# Designing a minibinder against an Actinomycetes nitroreductase

The starting design is a 75-residue minibinder whose three helices all meet its target, a nitroreductase from Actinomycetes.

Starting design: MSGKVSKEELLRIARRAAEAAERRRKGMSRKLRRVARRLERLIRRIERAGEDEVDPKAATTVLDYRAYIYTRLGR

Target: MAIHTPKTREELAGHLSPKRLTAEVFERAVSAGAAESRTYSKGAPKSAPNMTRWFRTVEFMHDELMLLKLDWKRSDPQNLPYFSQADLNLGLIASSGDEFTGVAWGTPSTKNPKGSAFAKRVDENGQGALFAQQTADGGGIDVKYLWILLYNERDGMVYLELSRPKSMAGKQIDSWLDRIIFPPFDLALGAFTFEETEADDESFGFTIARR

Structure prediction before any mutation:
């Protein structure tokens, strides 16, 4: 298992750009989902905040991945929102994680039980790792590697990681092949570089406060 | 953001964000109103451009404005 804990934006970009990803794709999406999840009255179903967080996160990831023009595709096999990058043989799913999300010394899992379609894709990762060891120098089996964006909000902070699962125990992930742990950020301070000036709009960007 | 961005896709995203801000027109903070106005001006600028693809800086600005607008929905 490889665990990466980049401390700077440059280090994080170094892990993500080879996968044709940016940190902002995930940070903007999860921030929007977390904020919108808080708009319900107590008359809404108790599941509404968590479902909205997931729906908005997936929607904004979709929009940003398509806008990158780096050949990301969207599909929904068995109603599972799935992003794929064929040139890099990558698959990507967004999922809420448990309280060990973003904890280097812990073993995070998905917050909720997962169905057979998800489990099958995780098992394919484990099989691919075995084949890669056996056929590192020759033509191995072409296995699409699943990466998961895990997100968890706790104590006013958002924790993210982009991680490649190895195996399931029951309906939840129990081991990992790779983990890229983002620096956590404060949702309440989700600061933007937008300045209160009459300057050109082209000079502004999105900035997330870090602790 | 690397490379050029589809004008049609960016406009769809930008217009959806502008609509989200419109639903909050009453009670908007001063800062949120300013971002919404800037987004509307940016949409018109993108619409007037003759190109089918848009500069990455404009795309990044749209995405930043959308993130800002949506993070204010819960406040």
């Amino acid at each position: 298992m490889a665990i990466h804990t980049p401390k700077t934006r440059e280090e994080l970009a170094g892990h993500l750009s080879p996968k044709r990803l940016t940190a902002e794709v995930f940070e903007r999406a999860v921030s929007a989902g977390a904020a919108e999840s808080r708009t319900y009255s107590k008359g809404a179903p108790k599941s509404a905040p968590n479902m909205t967080r997931w729906f908005r996160t997936v929607e904004f990831m979709h929009d940003e991945l398509m806008l990158l023009k780096l050949d990301w595709k969207r599909s929904d096999p068995q109603n599972l929102p799935y992003f794929s990058q064929a040139d890099l043989n990558l698959g990507l799913i967004a999922s809420s994680g448990d309280e060990f999300t973003g904890v280097a010394w812990g073993t995070p899992s998905t917050k909720n039980p997962k169905g057979s379609a998800f489990a099958k894709r995780v098992d394919e990762n484990g099989q691919g790792a075995l084949f890669a060891q056996q056929t590192a120098d020759g033509g191995g089996i072409d296995v699409k590697y699943l990466w998961i964006l895990l997100y968890n909000e706790r104590d006013g902070m958002v924790y993210l990681e982009l991680s490649r699962p190895k195996s399931m125990a029951g309906k939840q992930i129990d081991s990992w092949l790779d983990r890229i742990i983002f620096p956590p950020f404060d949702l309440a301070l989700g600061a933007f570089t937008f300045e209160e000036t009459e300057a050109d709009d082209e000079s502004f960007g999105f900035t997330i406060a870090r602790r | 953001m690397s490379g050029k961005v589809s004008k049609e896709e960016l406009l769809r995203i930008a217009r959806r964000a502008a609509e989200a801000a419109e639903r909050r027109r009453k009670g908007m903070s001063r800062k949120l109103r300013r971002v919404a106005r800037r987004l509307e001006r940016l949409i018109r600028r993108i619409e007037r451009a003759g190109e089918d693809e848009v500069d990455p800086k404009a795309a990044t600005t749209v995405l930043d404005y959308r993130a800002y607008i949506y993070t204010r929905l819960g406040r």

Nothing here comes from a binding experiment: structures and outcomes alike are computed.

On the binder's third helix, Leu63 and Tyr70 lie against the target's helices, while Asp64 and Arg66 form salt bridges with target Arg28 and Asp63. The first helix pairs Arg12 and Arg16 with target Asp63 and Glu59. The second follows the target's acidic tail, where binder Arg38 meets target Asp201.

1. What happens if binder Ser2 goes to Thr, Glu9 to Leu, Arg38 to Gln and Arg66 to Pro? The variant is a far poorer predicted binder, with no reliable placement on the target. Ser2 and Glu9 only graze the surface, but replacing the arginines removes the charges that pair with target Asp201 and Asp63. Proline also tends to break a helix. Either effect could be responsible, and this trial cannot separate them.

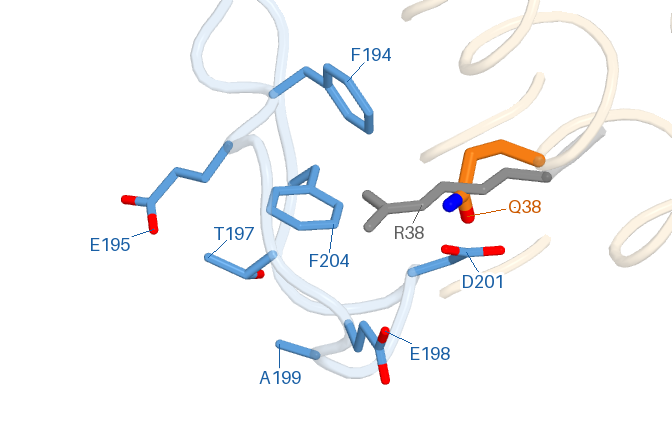
Binder Arg38 to Gln, overlaid on the earlier pose near target Thr197 and Asp201, with the old side chain gray, the new one orange and target residues blue. In every panel, a dashed line is a polar contact in that particular model; only those that persist from model to model count as bonds in the text.

2. What about binder Ser2 to Glu alone? This is a better predicted binder, and it becomes the best design so far. Serine, in the opening loop, brushes target Leu68 and Leu70, whereas glutamate makes no lasting contact. The contacts do not explain the gain.

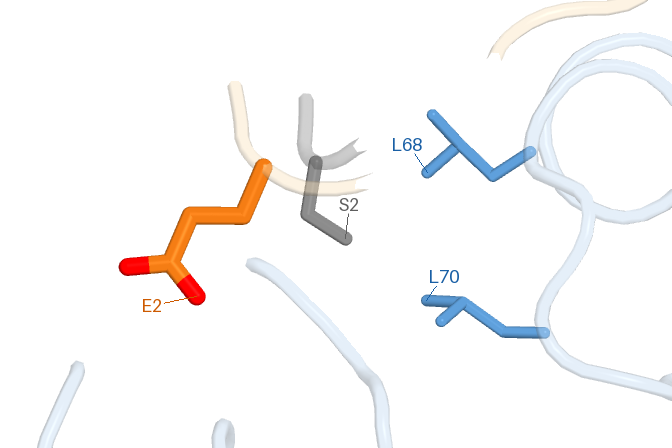
Binder Ser2 to Glu, with target Leu68 and Leu70.

3. With Glu2 kept, how does the binder respond to Arg34 to Leu, Val35 to Tyr, Arg66 to Val and Tyr70 to Arg? It becomes a far poorer predicted binder, and its position is uncertain. Val35 has no stable partner beforehand, but Arg34 pairs with target Glu198, Arg66 pairs with target Asp63, and Tyr70 rests against target Ala32, Arg56 and Phe60. The substitutions remove those pairings and could put a positive charge beside target Arg56, though none can be blamed alone.

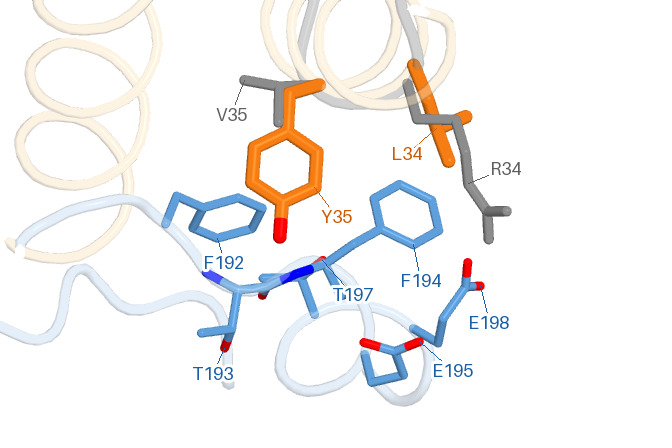
Binder Arg34 to Leu and Val35 to Tyr, overlaid on the earlier pose near target Phe194 and Glu198.

4. Suppose binder Arg12 goes to Thr, Asp64 to Val, Arg66 to Ile and Tyr70 to Leu? The result is a much poorer predicted binder that cannot be placed with confidence. Both arginines ordinarily pair with target Asp63, and binder Asp64 with target Arg28. Neutral side chains cannot make those bridges, and leucine offers no ring to target Phe60, so several losses probably add up.

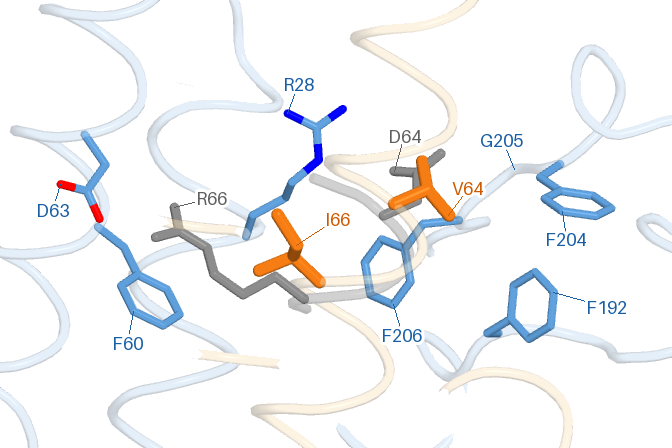
Binder Asp64 to Val and Arg66 to Ile, overlaid on the earlier pose near target Arg28, Phe60 and Asp63.

5. How does binder Asp64 to Asn fare by itself? It gives a far poorer predicted binder, with no dependable pose. The aspartate bridges to target Arg28 and lies against target Gly205 and Phe206. Asparagine has nearly the same shape but no charge, which suggests that this design relies on a negative partner for target Arg28.

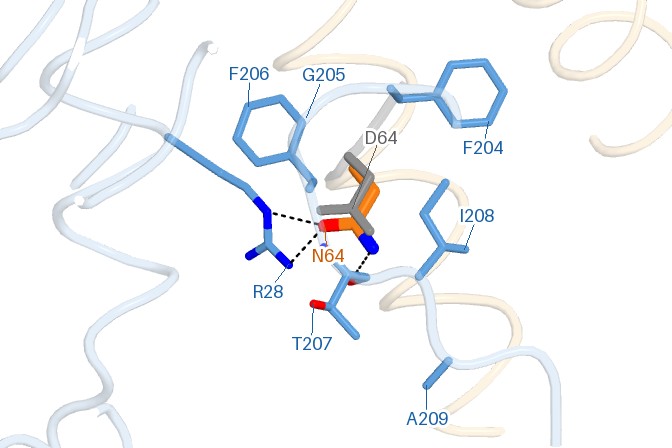
Binder Asp64 to Asn, with target Arg28, Gly205 and Phe206.

6. What does Asp55 to Tyr do in the loop before the binder's third helix? The variant is about as good a predicted binder as the best design so far, and is not kept. Aspartate has no regular partner, while tyrosine reaches target Gly205. The binder shifts, bringing its Ala67 against target Phe192 but also its Glu9 near the like-charged target Asp63. Gains and costs may cancel.

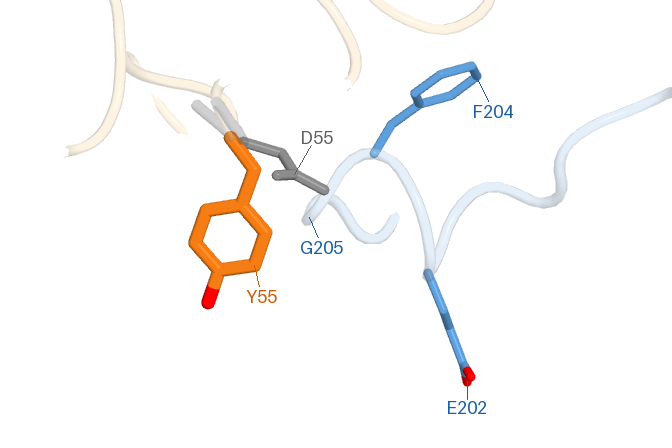
Binder Asp55 to Tyr, with target Glu202, Phe204 and Gly205.

7. And binder Leu63 to Ala? A far poorer predicted binder results, without a trustworthy pose. Leucine extends from the third helix to fit against target Arg28, Glu64 and Leu67. Alanine's methyl group is probably too short to fill that space.

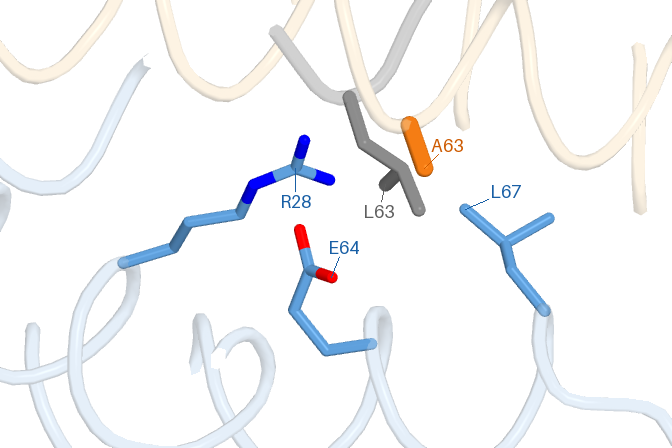
Binder Leu63 to Ala, with target Arg28, Glu64 and Leu67.

8. What follows from Lys31 to Asp on the binder's second helix? It makes neither a better nor a poorer predicted binder, so lysine stays. Lysine leans on target Phe194, a contact that aspartate loses. In the shifted pose, binder Leu42 and Ala67 meet target Phe204 and Phe192, perhaps making up the difference.

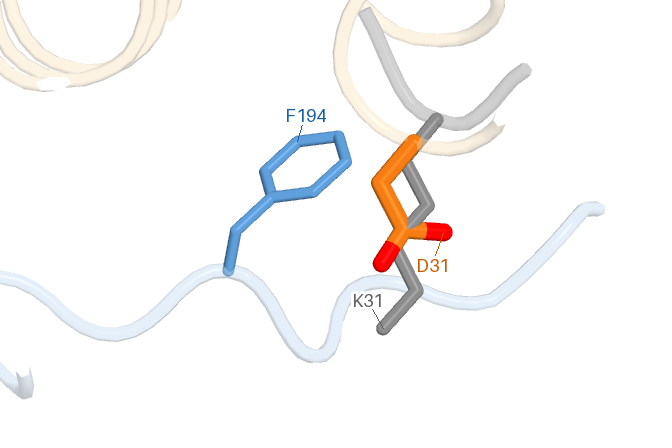
Binder Lys31 to Asp, with target Phe194.

9. How about Ser6 to Asp in the binder's opening loop? This variant is a better predicted binder, and Asp6 joins Glu2 in the best design so far. Old and new residues alike only skim target Leu67 and Lys69, and the pose shifts to put binder Glu9 near target Asp63, so the contacts offer no clear reason. Aspartate can stabilize the start of a helix, but that is conjecture here.

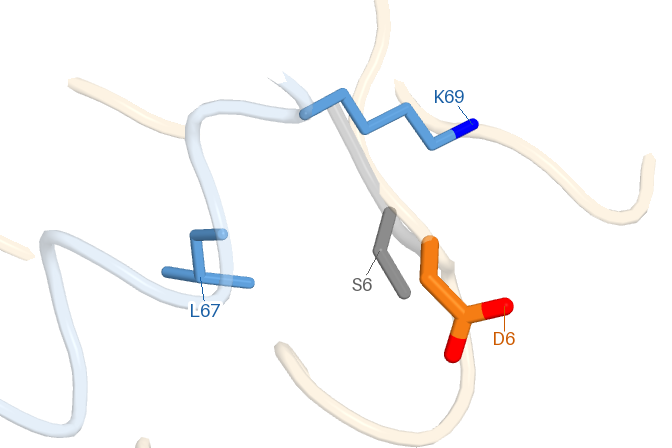
Binder Ser6 to Asp, with target Leu67 and Lys69.

10. What is the effect of binder Tyr70 to Met? The design becomes a far poorer predicted binder. Tyrosine spans target Ala32, Arg56 and Phe60, of which methionine retains only Phe60. A flexible hydrophobic chain seems unable to cover this patch as the broad, hydroxyl-bearing ring does.

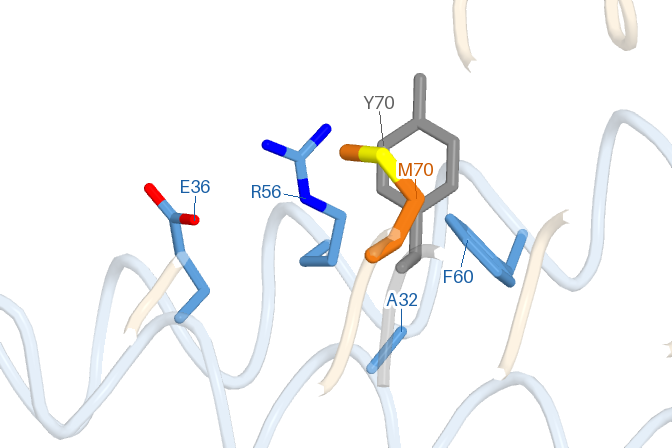
Binder Tyr70 to Met, with target Ala32, Arg56 and Phe60.

11. Where do Lys4 to Thr, Asp64 to His, Tyr70 to Phe and Arg75 to Gln leave the binder? It is a poorer predicted binder, and the set is dropped. Thr4 gains a backbone hydrogen bond to target Lys69, while Gln75 loses a faint contact with target Ala188. His64 lies against target Phe192 and Phe194 but gives up the bridge to target Arg28. Phe70, like methionine, keeps only target Phe60. The tyrosine hydroxyl may therefore matter, although this trial does not isolate it.

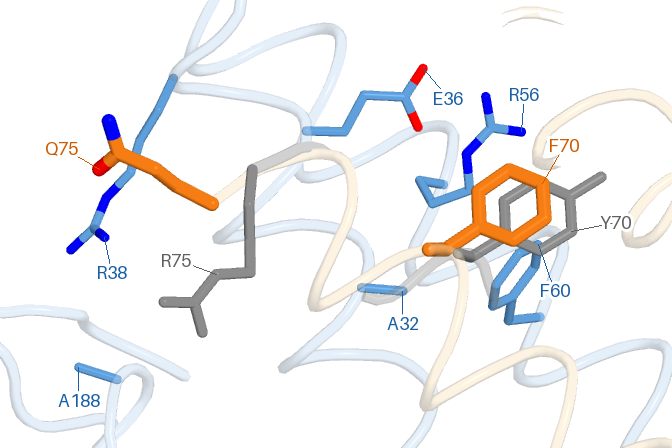
Binder Tyr70 to Phe and Arg75 to Gln, with target Ala32, Arg56, Phe60 and Ala188.

12. What comes of binder Arg23 to Lys, Thr60 to Asp, Asp64 to Asn and Tyr65 to Leu? Together they make a better predicted binder, and all four are carried forward. Position 23 has no lasting contact either way. Asp60 forms a salt bridge with target Arg28, which threonine hardly reaches. Asn64 trades its own bridge for a hydrogen bond to that arginine, bonds to the backbone of target Thr193, and nestles against target Phe192 and Phe194. Leu65 also meets target Phe194, where tyrosine only grazes target Phe206.

Recall that Asp64 to Asn alone is very costly in trial 5. Plausibly, Asp60 now supplies the missing charge and frees position 64 for other contacts, though no single substitution can take the credit.

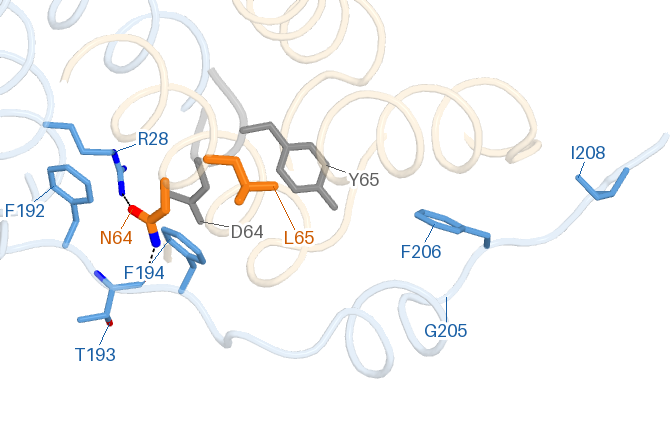
Binder Asp64 to Asn and Tyr65 to Leu, with target Arg28, Phe192, Thr193 and Phe194.

13. What of Lys57 to Leu, early in the binder's third helix? This is a poorer predicted binder, so lysine remains. Lysine lies along target Phe204, whereas leucine finds no stable partner, and the shifted binder loses contacts such as that of its Val5 with target Leu67. Reach may count for more here than hydrophobicity.

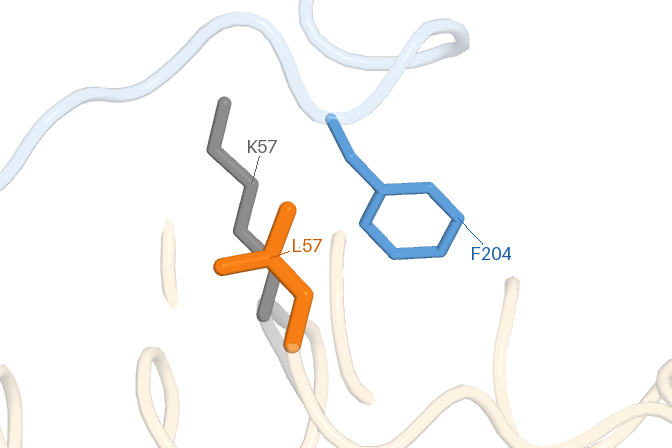
Binder Lys57 to Leu, with target Phe204.

14. How does the binder take Val5 to Glu, Arg38 to Glu, Ile46 to Gln and Leu65 to Arg? It is a far poorer predicted binder, with no convincing placement. Val5, Ile46 and Leu65 ordinarily cover target Leu67, Phe206 and Phe194, respectively, and each becomes polar or charged. Glu38 would also repel target Asp201, which arginine attracts. Any of these could contribute.

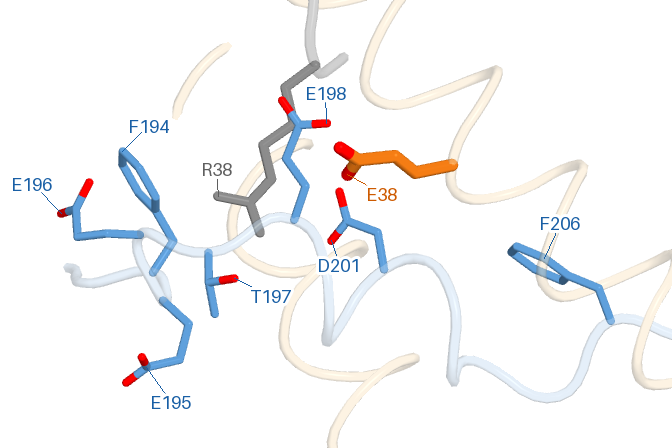
Binder Arg38 to Glu, overlaid on the earlier pose near target Glu195, Glu198 and Asp201.

15. And Lys26 to Arg on the binder's first helix? The variant is a comparable predicted binder and is not adopted. Both side chains are positive and neither holds a target contact, which probably explains why little changes.

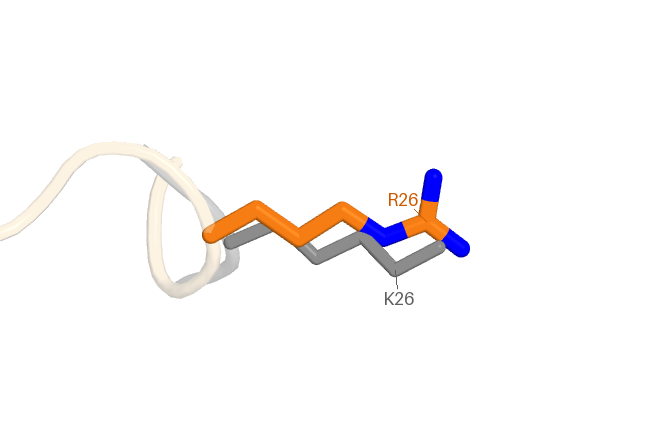
Binder Lys26 to Arg, with no target residue near enough to draw.

The best design overall comes from trial 12. It carries Ser2 to Glu, Ser6 to Asp, Arg23 to Lys, Thr60 to Asp, Asp64 to Asn and Tyr65 to Leu. It is a far better predicted binder than the starting design, and its interface is modelled with confidence.

Final design: MEGKVDKEELLRIARRAAEAAEKRRKGMSRKLRRVARRLERLIRRIERAGEDEVDPKAADTVLNLRAYIYTRLGR

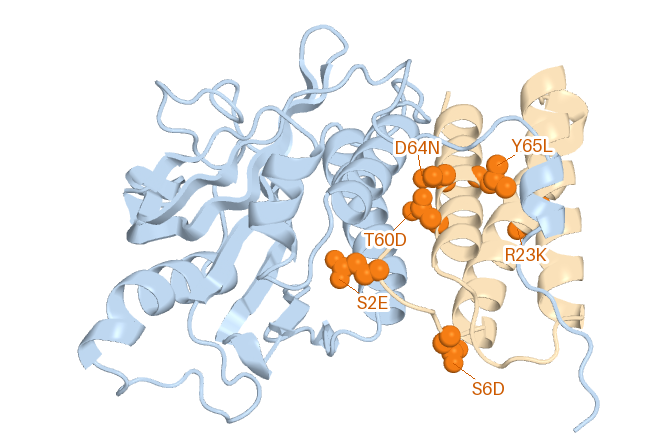
The whole final complex, with the target pale blue, the binder pale orange and side chains that differ from the start as orange spheres.

What, then, does this target want? The predictions favor an interface centered on the binder's third helix, with a bulky hydrophobic leucine at 63 and tyrosine at 70. They also favor an acid facing target Arg28, supplied either by binder Asp64 or by Asp60 alongside a hydrogen-bonding Asn64.

Less directly, contacts and combined substitutions support binder arginines at 38 and 66 opposite target Asp201 and Asp63, and hydrophobic residues at binder positions 5, 46 and 65. Binder Lys57 suits target Phe204 better than leucine does, and acids at binder positions 2 and 6 help for reasons the contacts leave open. The predictions disfavor shrinking binder Leu63, replacing its Tyr70, leaving target Arg28 without a negative partner, and stripping away several salt bridges or hydrophobic contacts at once.